# Fitting an antibody Fv to a KTSC domain-containing protein

The site on this bacterial KTSC domain-containing protein posed a mixed chemical problem. Its aspartates and exposed backbone needed polar partners to replace the water that binding would strip away, while the tyrosine rings among them offered nonpolar surface. All structures and binding effects described here were inferred by computation, not observed.

Target sequence: MTDWVYVRSSAIRKVGYESASQRMYIDFNDSDPYYEFYGVPESVFKEFVNADSVGRYYHDYIKDQYDC

Starting Fv: VH: EVQLLESGGGLVQPGGSLRLSCAASGFTVDDYAMSWVRQAPGKGLEWVSSINSGSGATYYADSVKGRFTISRDNSKNTLYLQMNSLRAEDTAVYYCARAARRRRRNSGPLAVWGQGTTVTVSS VL: QAVLTQPASLSASPGASASLTCTLRSGLNISFLFVYWYQQKPGSPPQYLLRYLTDSVKQQGSGVPSRFSGSKDASANAGILLISGLQSEDEADYYCMIRHIHRTVFGGGTKLTVL

Numbering is sequential along each chain. Binder residues are marked VH or VL, and unmarked residues belong to the target. The starting Fv served as the first working design.

## VL F34A/I101S

VL Phe34 in CDR-L1 rested against Tyr38, and VL Ile101 in CDR-L3 shared a backbone hydrogen bond with Gln65. With alanine and serine in their places, predicted binding was essentially unchanged. The pose shifted, the alanine still reached Tyr38, and the serine added a side-chain bond to Gln65, for no net gain.

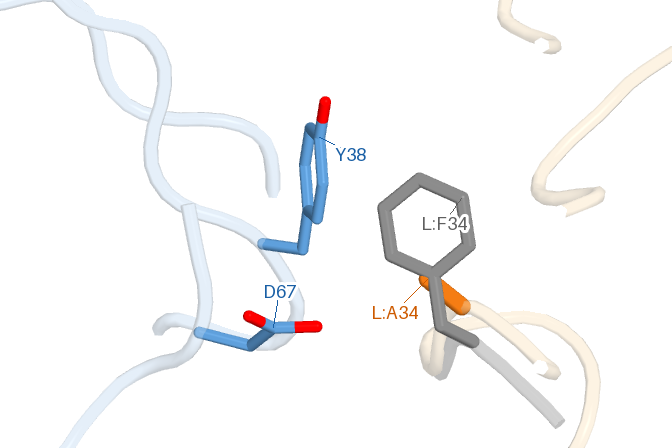
VL F34A near Tyr38 and Asp67, with the old side chain gray, the new one orange and target residues blue. Here and below, any dashes link polar atoms that lie close in one sampled model; a bond that most other predictions lack is treated as absent in the text.

## VL H100L

Leucine replaced VL His100, which only grazed Gly39 and Gln65. Predicted binding was reduced, and the mutant could not be placed reliably on the target. Such faint contacts did not explain the loss.

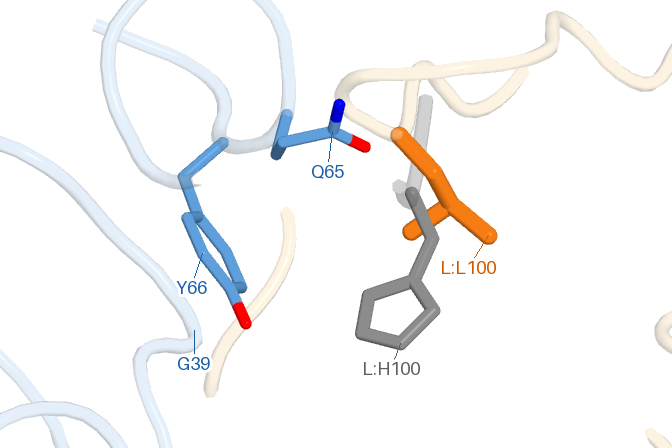
VL H100L laid onto the earlier pose, near Gly39, Gln65 and Tyr66.

## VH Y59V / VL F32Y

VH Tyr59 in CDR-H2 touched and hydrogen-bonded to Asp64, while VL Phe32 lay against Ser21 and Gln22 and paired its backbone with Gly39. Changing them to valine and tyrosine was expected to hurt. No dependable pose emerged, and neither replacement could be blamed alone.

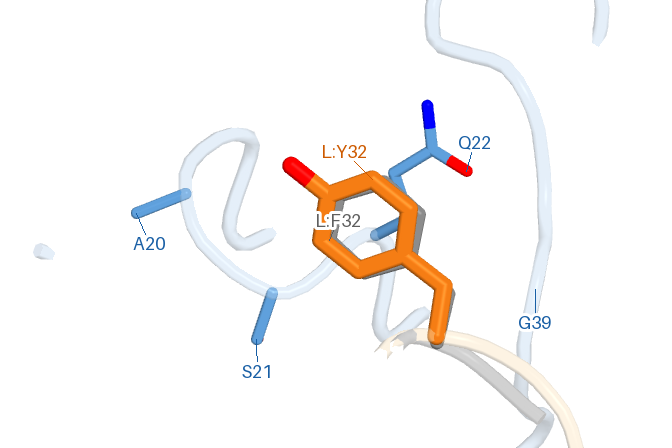
VL F32Y beside Ala20, Ser21, Gln22 and Gly39.

## VH Y59F/R105S

This mutant removed the hydroxyl that VH Tyr59 offered Asp64 and shortened VH Arg105, which leaned on Tyr35, to serine. Predicted binding held level. The hydrogen bond disappeared, but both new residues contacted Asp64, perhaps compensating.

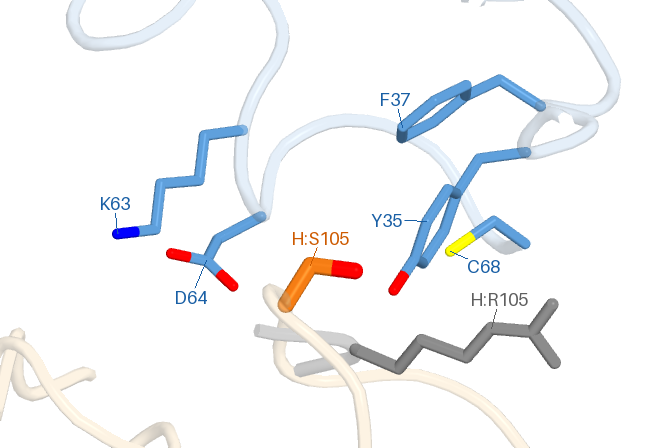
VH R105S among Tyr35, Phe37, Lys63, Asp64 and Cys68.

## VL R51K

The framework residue VL Arg51, at the fringe of Asp67 and Cys68, became lysine. Predicted binding was about the same. The lysine found no lasting partner but preserved the positive charge, and new backbone bonds elsewhere may have offset lost packing against Asp64 and Gln65.

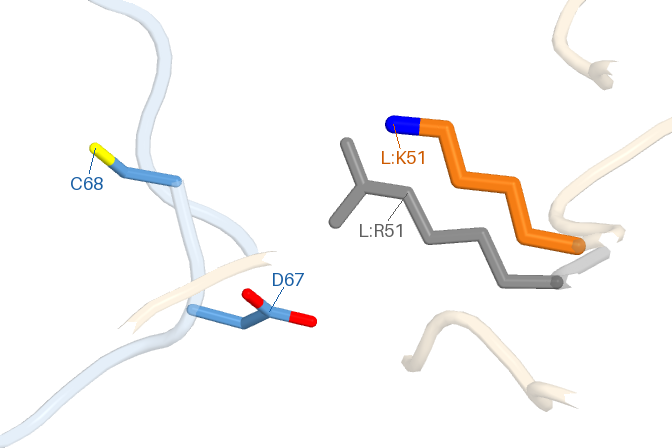
VL R51K near Asp67 and Cys68.

## VH N52F

VH Asn52 lay against Asp64 and hydrogen-bonded to it. Phenylalanine here was expected neither to help nor to hurt. The ring kept the contact without the bond, suggesting an even trade of polarity for surface.

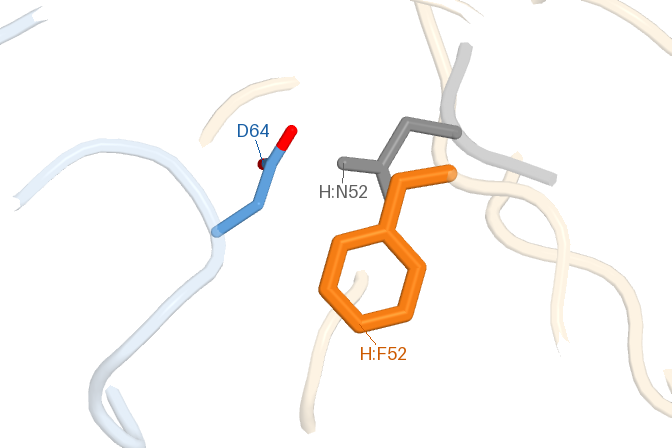
VH N52F beside Asp64.

## VH N106Y

Tyrosine replaced VH Asn106 in CDR-H3, another hydrogen-bond partner of Asp64. Predicted binding hardly moved, so the starting Fv remained the working design. The ring settled against Cys68 and VL Val57 reached Tyr38, possibly balancing the lost bond.

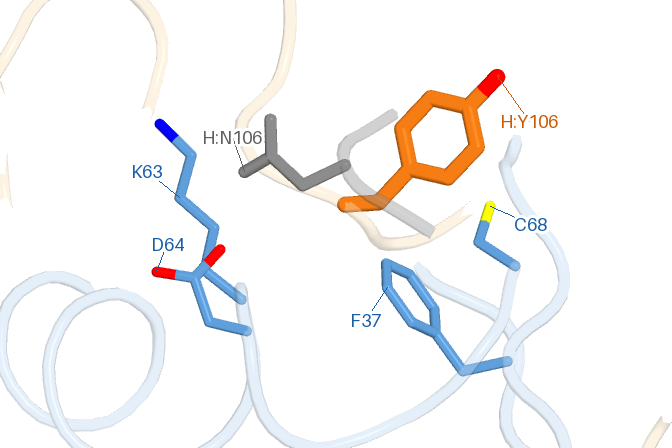
VH N106Y among Phe37, Lys63, Asp64 and Cys68.

## VH R102Q / VL H102L

VH Arg102, which had no stable target contact, became glutamine. VL His102, which held Gln65 through packing and both backbone and side-chain hydrogen bonds, became leucine. Predicted binding was improved, and this mutant became the working design.

The leucine kept only the packing against Gln65, and the glutamine had no steady partner. Elsewhere, VH Asn52 bonded to the Lys63 backbone, and VH Arg103 to Tyr35 and the Pro33 backbone. Removing a charge from a run of arginines may have let CDR-H3 settle, though this mutant could not separate the two replacements.

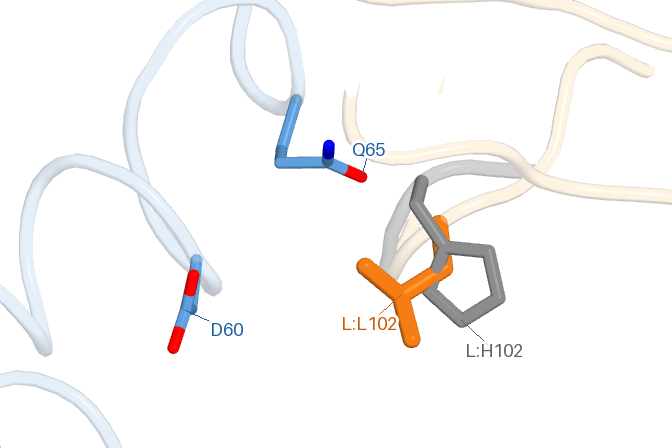
VL H102L near Asp60 and Gln65, with the old binder laid onto the new pose.

## VL L102G

Glycine removed the side chain that VL Leu102 laid against Gln65. Predicted binding was sharply reduced. A backbone bond to Gln65 returned, but VH Asn52 lost its bond to that residue and VH Arg103 lost those to Pro33 and Tyr35. A sizeable side chain here probably steadied the wider pose.

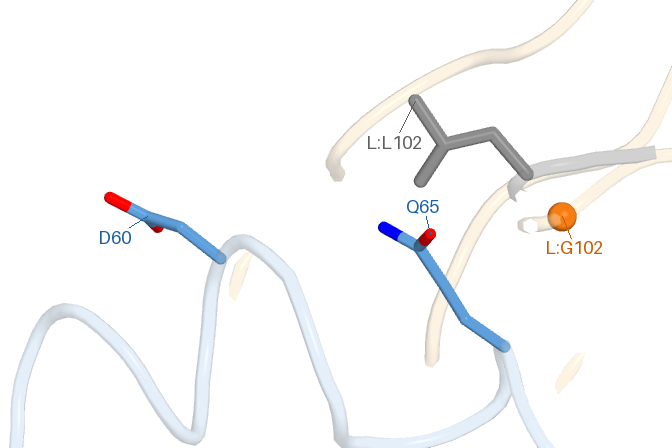
VL L102G beside Asp60 and Gln65.

## VL R51D

Aspartate reversed the charge of VL Arg51, still only brushing Asp67 and Cys68. This was expected to hurt badly, and the mutant had no reliable pose. Since lysine had been tolerated, repulsion from Asp67 was the likely cause.

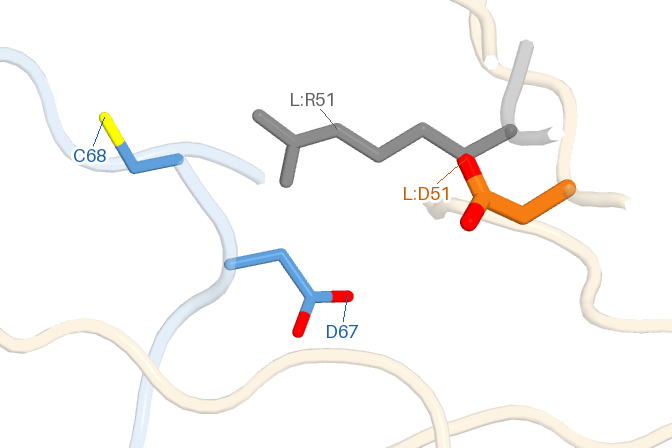
VL R51D near Asp67 and Cys68.

## VH S55T

Threonine added a methyl group to VH Ser55, which skimmed His59 and Lys63. Predicted binding was greatly reduced, with no convincing placement on the target. The contacts offered no explanation, although a branched side chain might have strained the CDR-H2 turn.

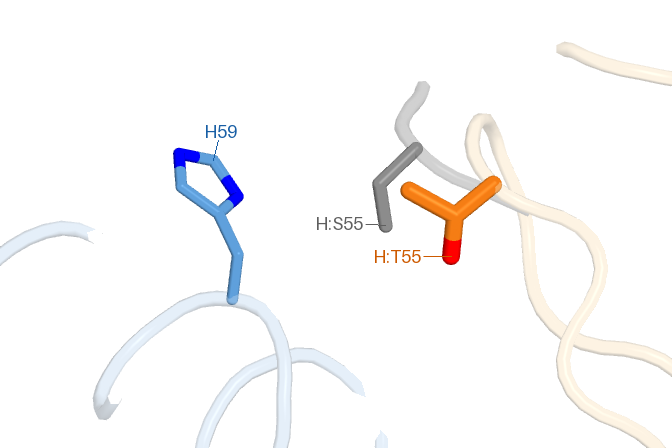
VH S55T beside His59.

## VL F34V

VL Phe34, now touching both Tyr38 and Asp67, became valine. The replacement was expected to help and was carried forward.

Valine kept both contacts, while CDR-H3 engaged further: VH Gln102 met Cys68, VH Arg103 bonded to the Tyr34 backbone, and VH Arg105 reached Tyr58. Hydrogen bonds to Tyr35 and Cys68 were lost, as was the salt bridge from VL Arg99 to Asp67. A smaller side chain may have allowed closer seating. Alanine had brought no gain, but it was smaller still and came with another replacement in an earlier design.

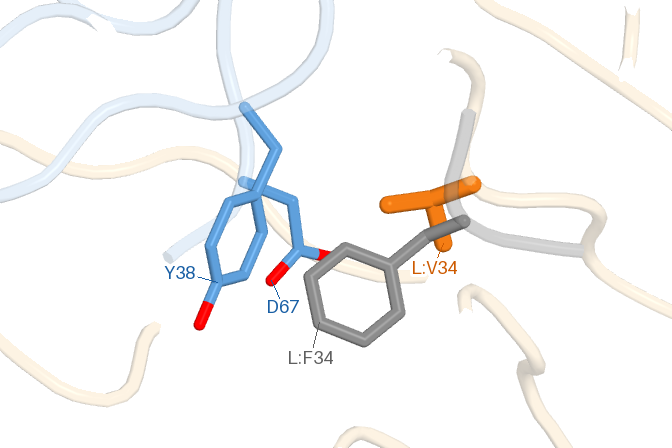
VL F34V beside Tyr38 and Asp67.

## VH S107A

VH Ser107 nestled against Asp64, Gln65 and Tyr66, with its hydroxyl bonded to the Asp64 backbone. With alanine there, predicted binding was improved, giving a new working design. Alanine let go of Asp64 but kept the other packing and the backbone pairing with Tyr66. The hydroxyl had perhaps cost more to desolvate than its bond repaid.

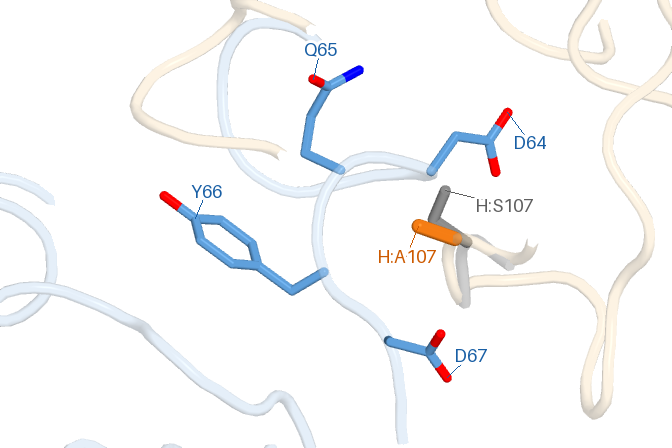
VH S107A alongside Asp64, Gln65, Tyr66 and Asp67.

## VL H100F

Phenylalanine replaced VL His100, by now just within reach of Pro41. Predicted binding was effectively unchanged, and histidine stayed. The new ring sat more firmly on Pro41, but VL Phe32 lost Ala20, apparently exchanging one small contact for another.

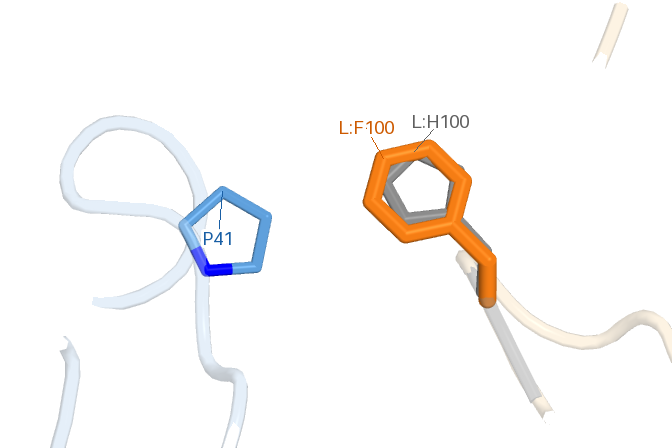
VL H100F beside Pro41.

## VH Q102R

VH Gln102, resting against Cys68, was returned to the original arginine. Predicted binding was strongly reduced. The arginine made no stable contact, and neighbouring VH Arg103 released Pro33, Tyr34 and Tyr35. This reversal isolated the glutamine's value in the working design and supported the idea that extra charge here unsettled the loop.

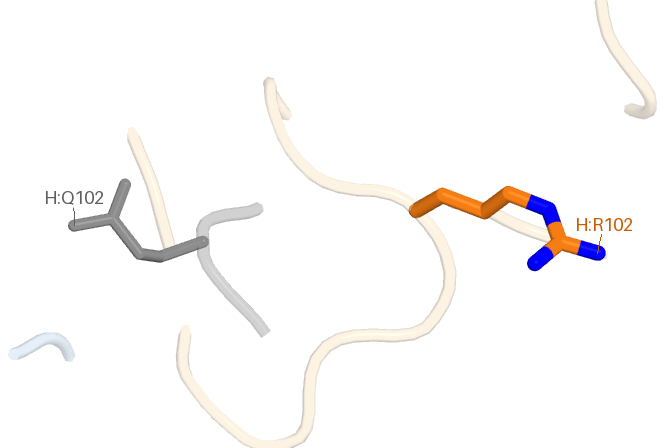
VH Q102R, with the old binder laid onto the new pose and no target residue close enough to draw.

## VH A33K/N106M

VH Ala33 in CDR-H1 touched Asp64, while VH Asn106 bridged the backbones of Glu36 and Tyr66 and contacted Cys68. Substituting lysine and methionine was expected to hurt severely. Yet the lysine hydrogen-bonded to Gln65 and the Asp64 backbone, and the methionine spread across Tyr35, Phe37 and Cys68. Backbone groups left unpaired by methionine, or crowding by lysine, could have outweighed those gains.

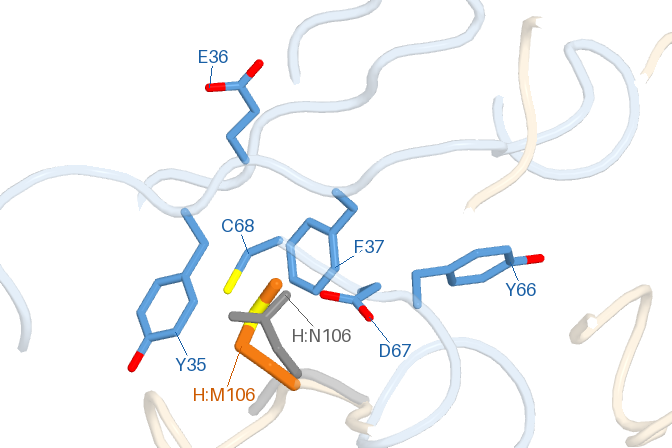
VH N106M among Tyr35, Glu36, Phe37, Tyr66, Asp67 and Cys68.

## VH R104L/R105K

VH Arg104 and VH Arg105 both formed salt bridges with Asp30. The latter also lay among Phe28, Tyr35 and Tyr58 and bonded to Ser31 and the Asp64 backbone. With leucine and lysine in their places, predicted binding was much reduced.

The leucine touched Tyr35 and Cys68 and the lysine stayed among the rings, but neither paired with Asp30, plausibly the main cost. Serine had been tolerated at VH position 105 in the starting design, where that arginine did far less and VH Arg104 remained.

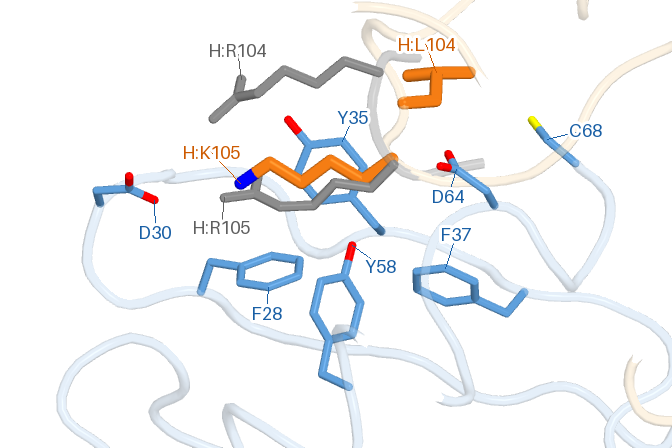
VH R104L/R105K with target residues including Phe28, Asp30, Tyr35, Tyr58 and Cys68.

## VH R103L / VL F32Y

Leucine replaced VH Arg103, which lay on Tyr35 and bonded to the Pro33 and Tyr34 backbone. Tyrosine replaced VL Phe32, which covered Ala20, Ser21 and Gln22. The pair was expected to hurt substantially.

Leucine lost the backbone bonds and scarcely reached Tyr35, and VH Arg104 lost its salt bridge. The tyrosine traded Ala20 for a backbone bond with Gly39. A loosened CDR-H3 seemed a likely cause, but VL F32Y had also appeared in an earlier unfavorable pair and was never tested alone.

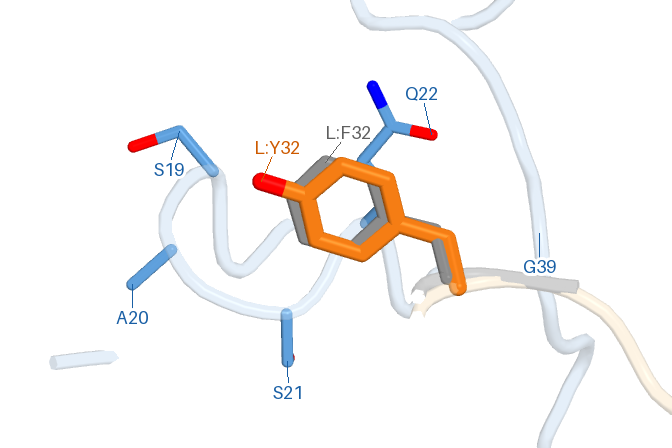
VL F32Y beside Ser19, Ala20, Ser21, Gln22 and Gly39.

## What the predictions favored

The best design carried VH R102Q/S107A and VL F34V/H102L. Its predicted binding was greatly improved over the start, and its interface was modelled with confidence.

Final Fv: VH: EVQLLESGGGLVQPGGSLRLSCAASGFTVDDYAMSWVRQAPGKGLEWVSSINSGSGATYYADSVKGRFTISRDNSKNTLYLQMNSLRAEDTAVYYCARAARQRRRNAGPLAVWGQGTTVTVSS VL: QAVLTQPASLSASPGASASLTCTLRSGLNISFLVVYWYQQKPGSPPQYLLRYLTDSVKQQGSGVPSRFSGSKDASANAGILLISGLQSEDEADYYCMIRHILRTVFGGGTKLTVL

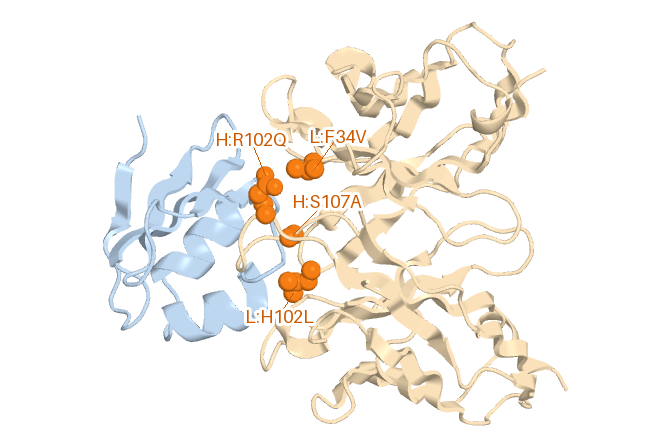
The final complex, with the target pale blue, the binder pale orange and side chains that differ from the start as orange spheres.

The predictions favored an interface centred on CDR-H3, with charge placed where it had a partner. VH Arg103 held the Pro33 and Tyr34 backbone, VH Arg104 and VH Arg105 paired with Asp30, and VH Asn106 bridged target backbone groups. Flanking them, neutral glutamine suited VH position 102 and small, nonpolar alanine suited VH position 107.

Around this core, VH Asn52, VH Ser53 and VH Tyr59 supplied hydrogen bonds between Asp60 and Gln65, while VL Tyr36 and positively charged VL Arg51 met Asp67. Moderate aliphatic side chains were favored at VL positions 34 and 102, with VL Leu53 and VL Val57 covering Tyr38.

The predictions disfavored an acid at VL position 51, glycine at VL 102, leucine at VL 100, threonine at VH 55 and arginine at VH 102. They also went strongly against the paired replacements that exchanged the mature CDR-H3 loop's polar anchors for leucine or methionine, even when new contacts appeared.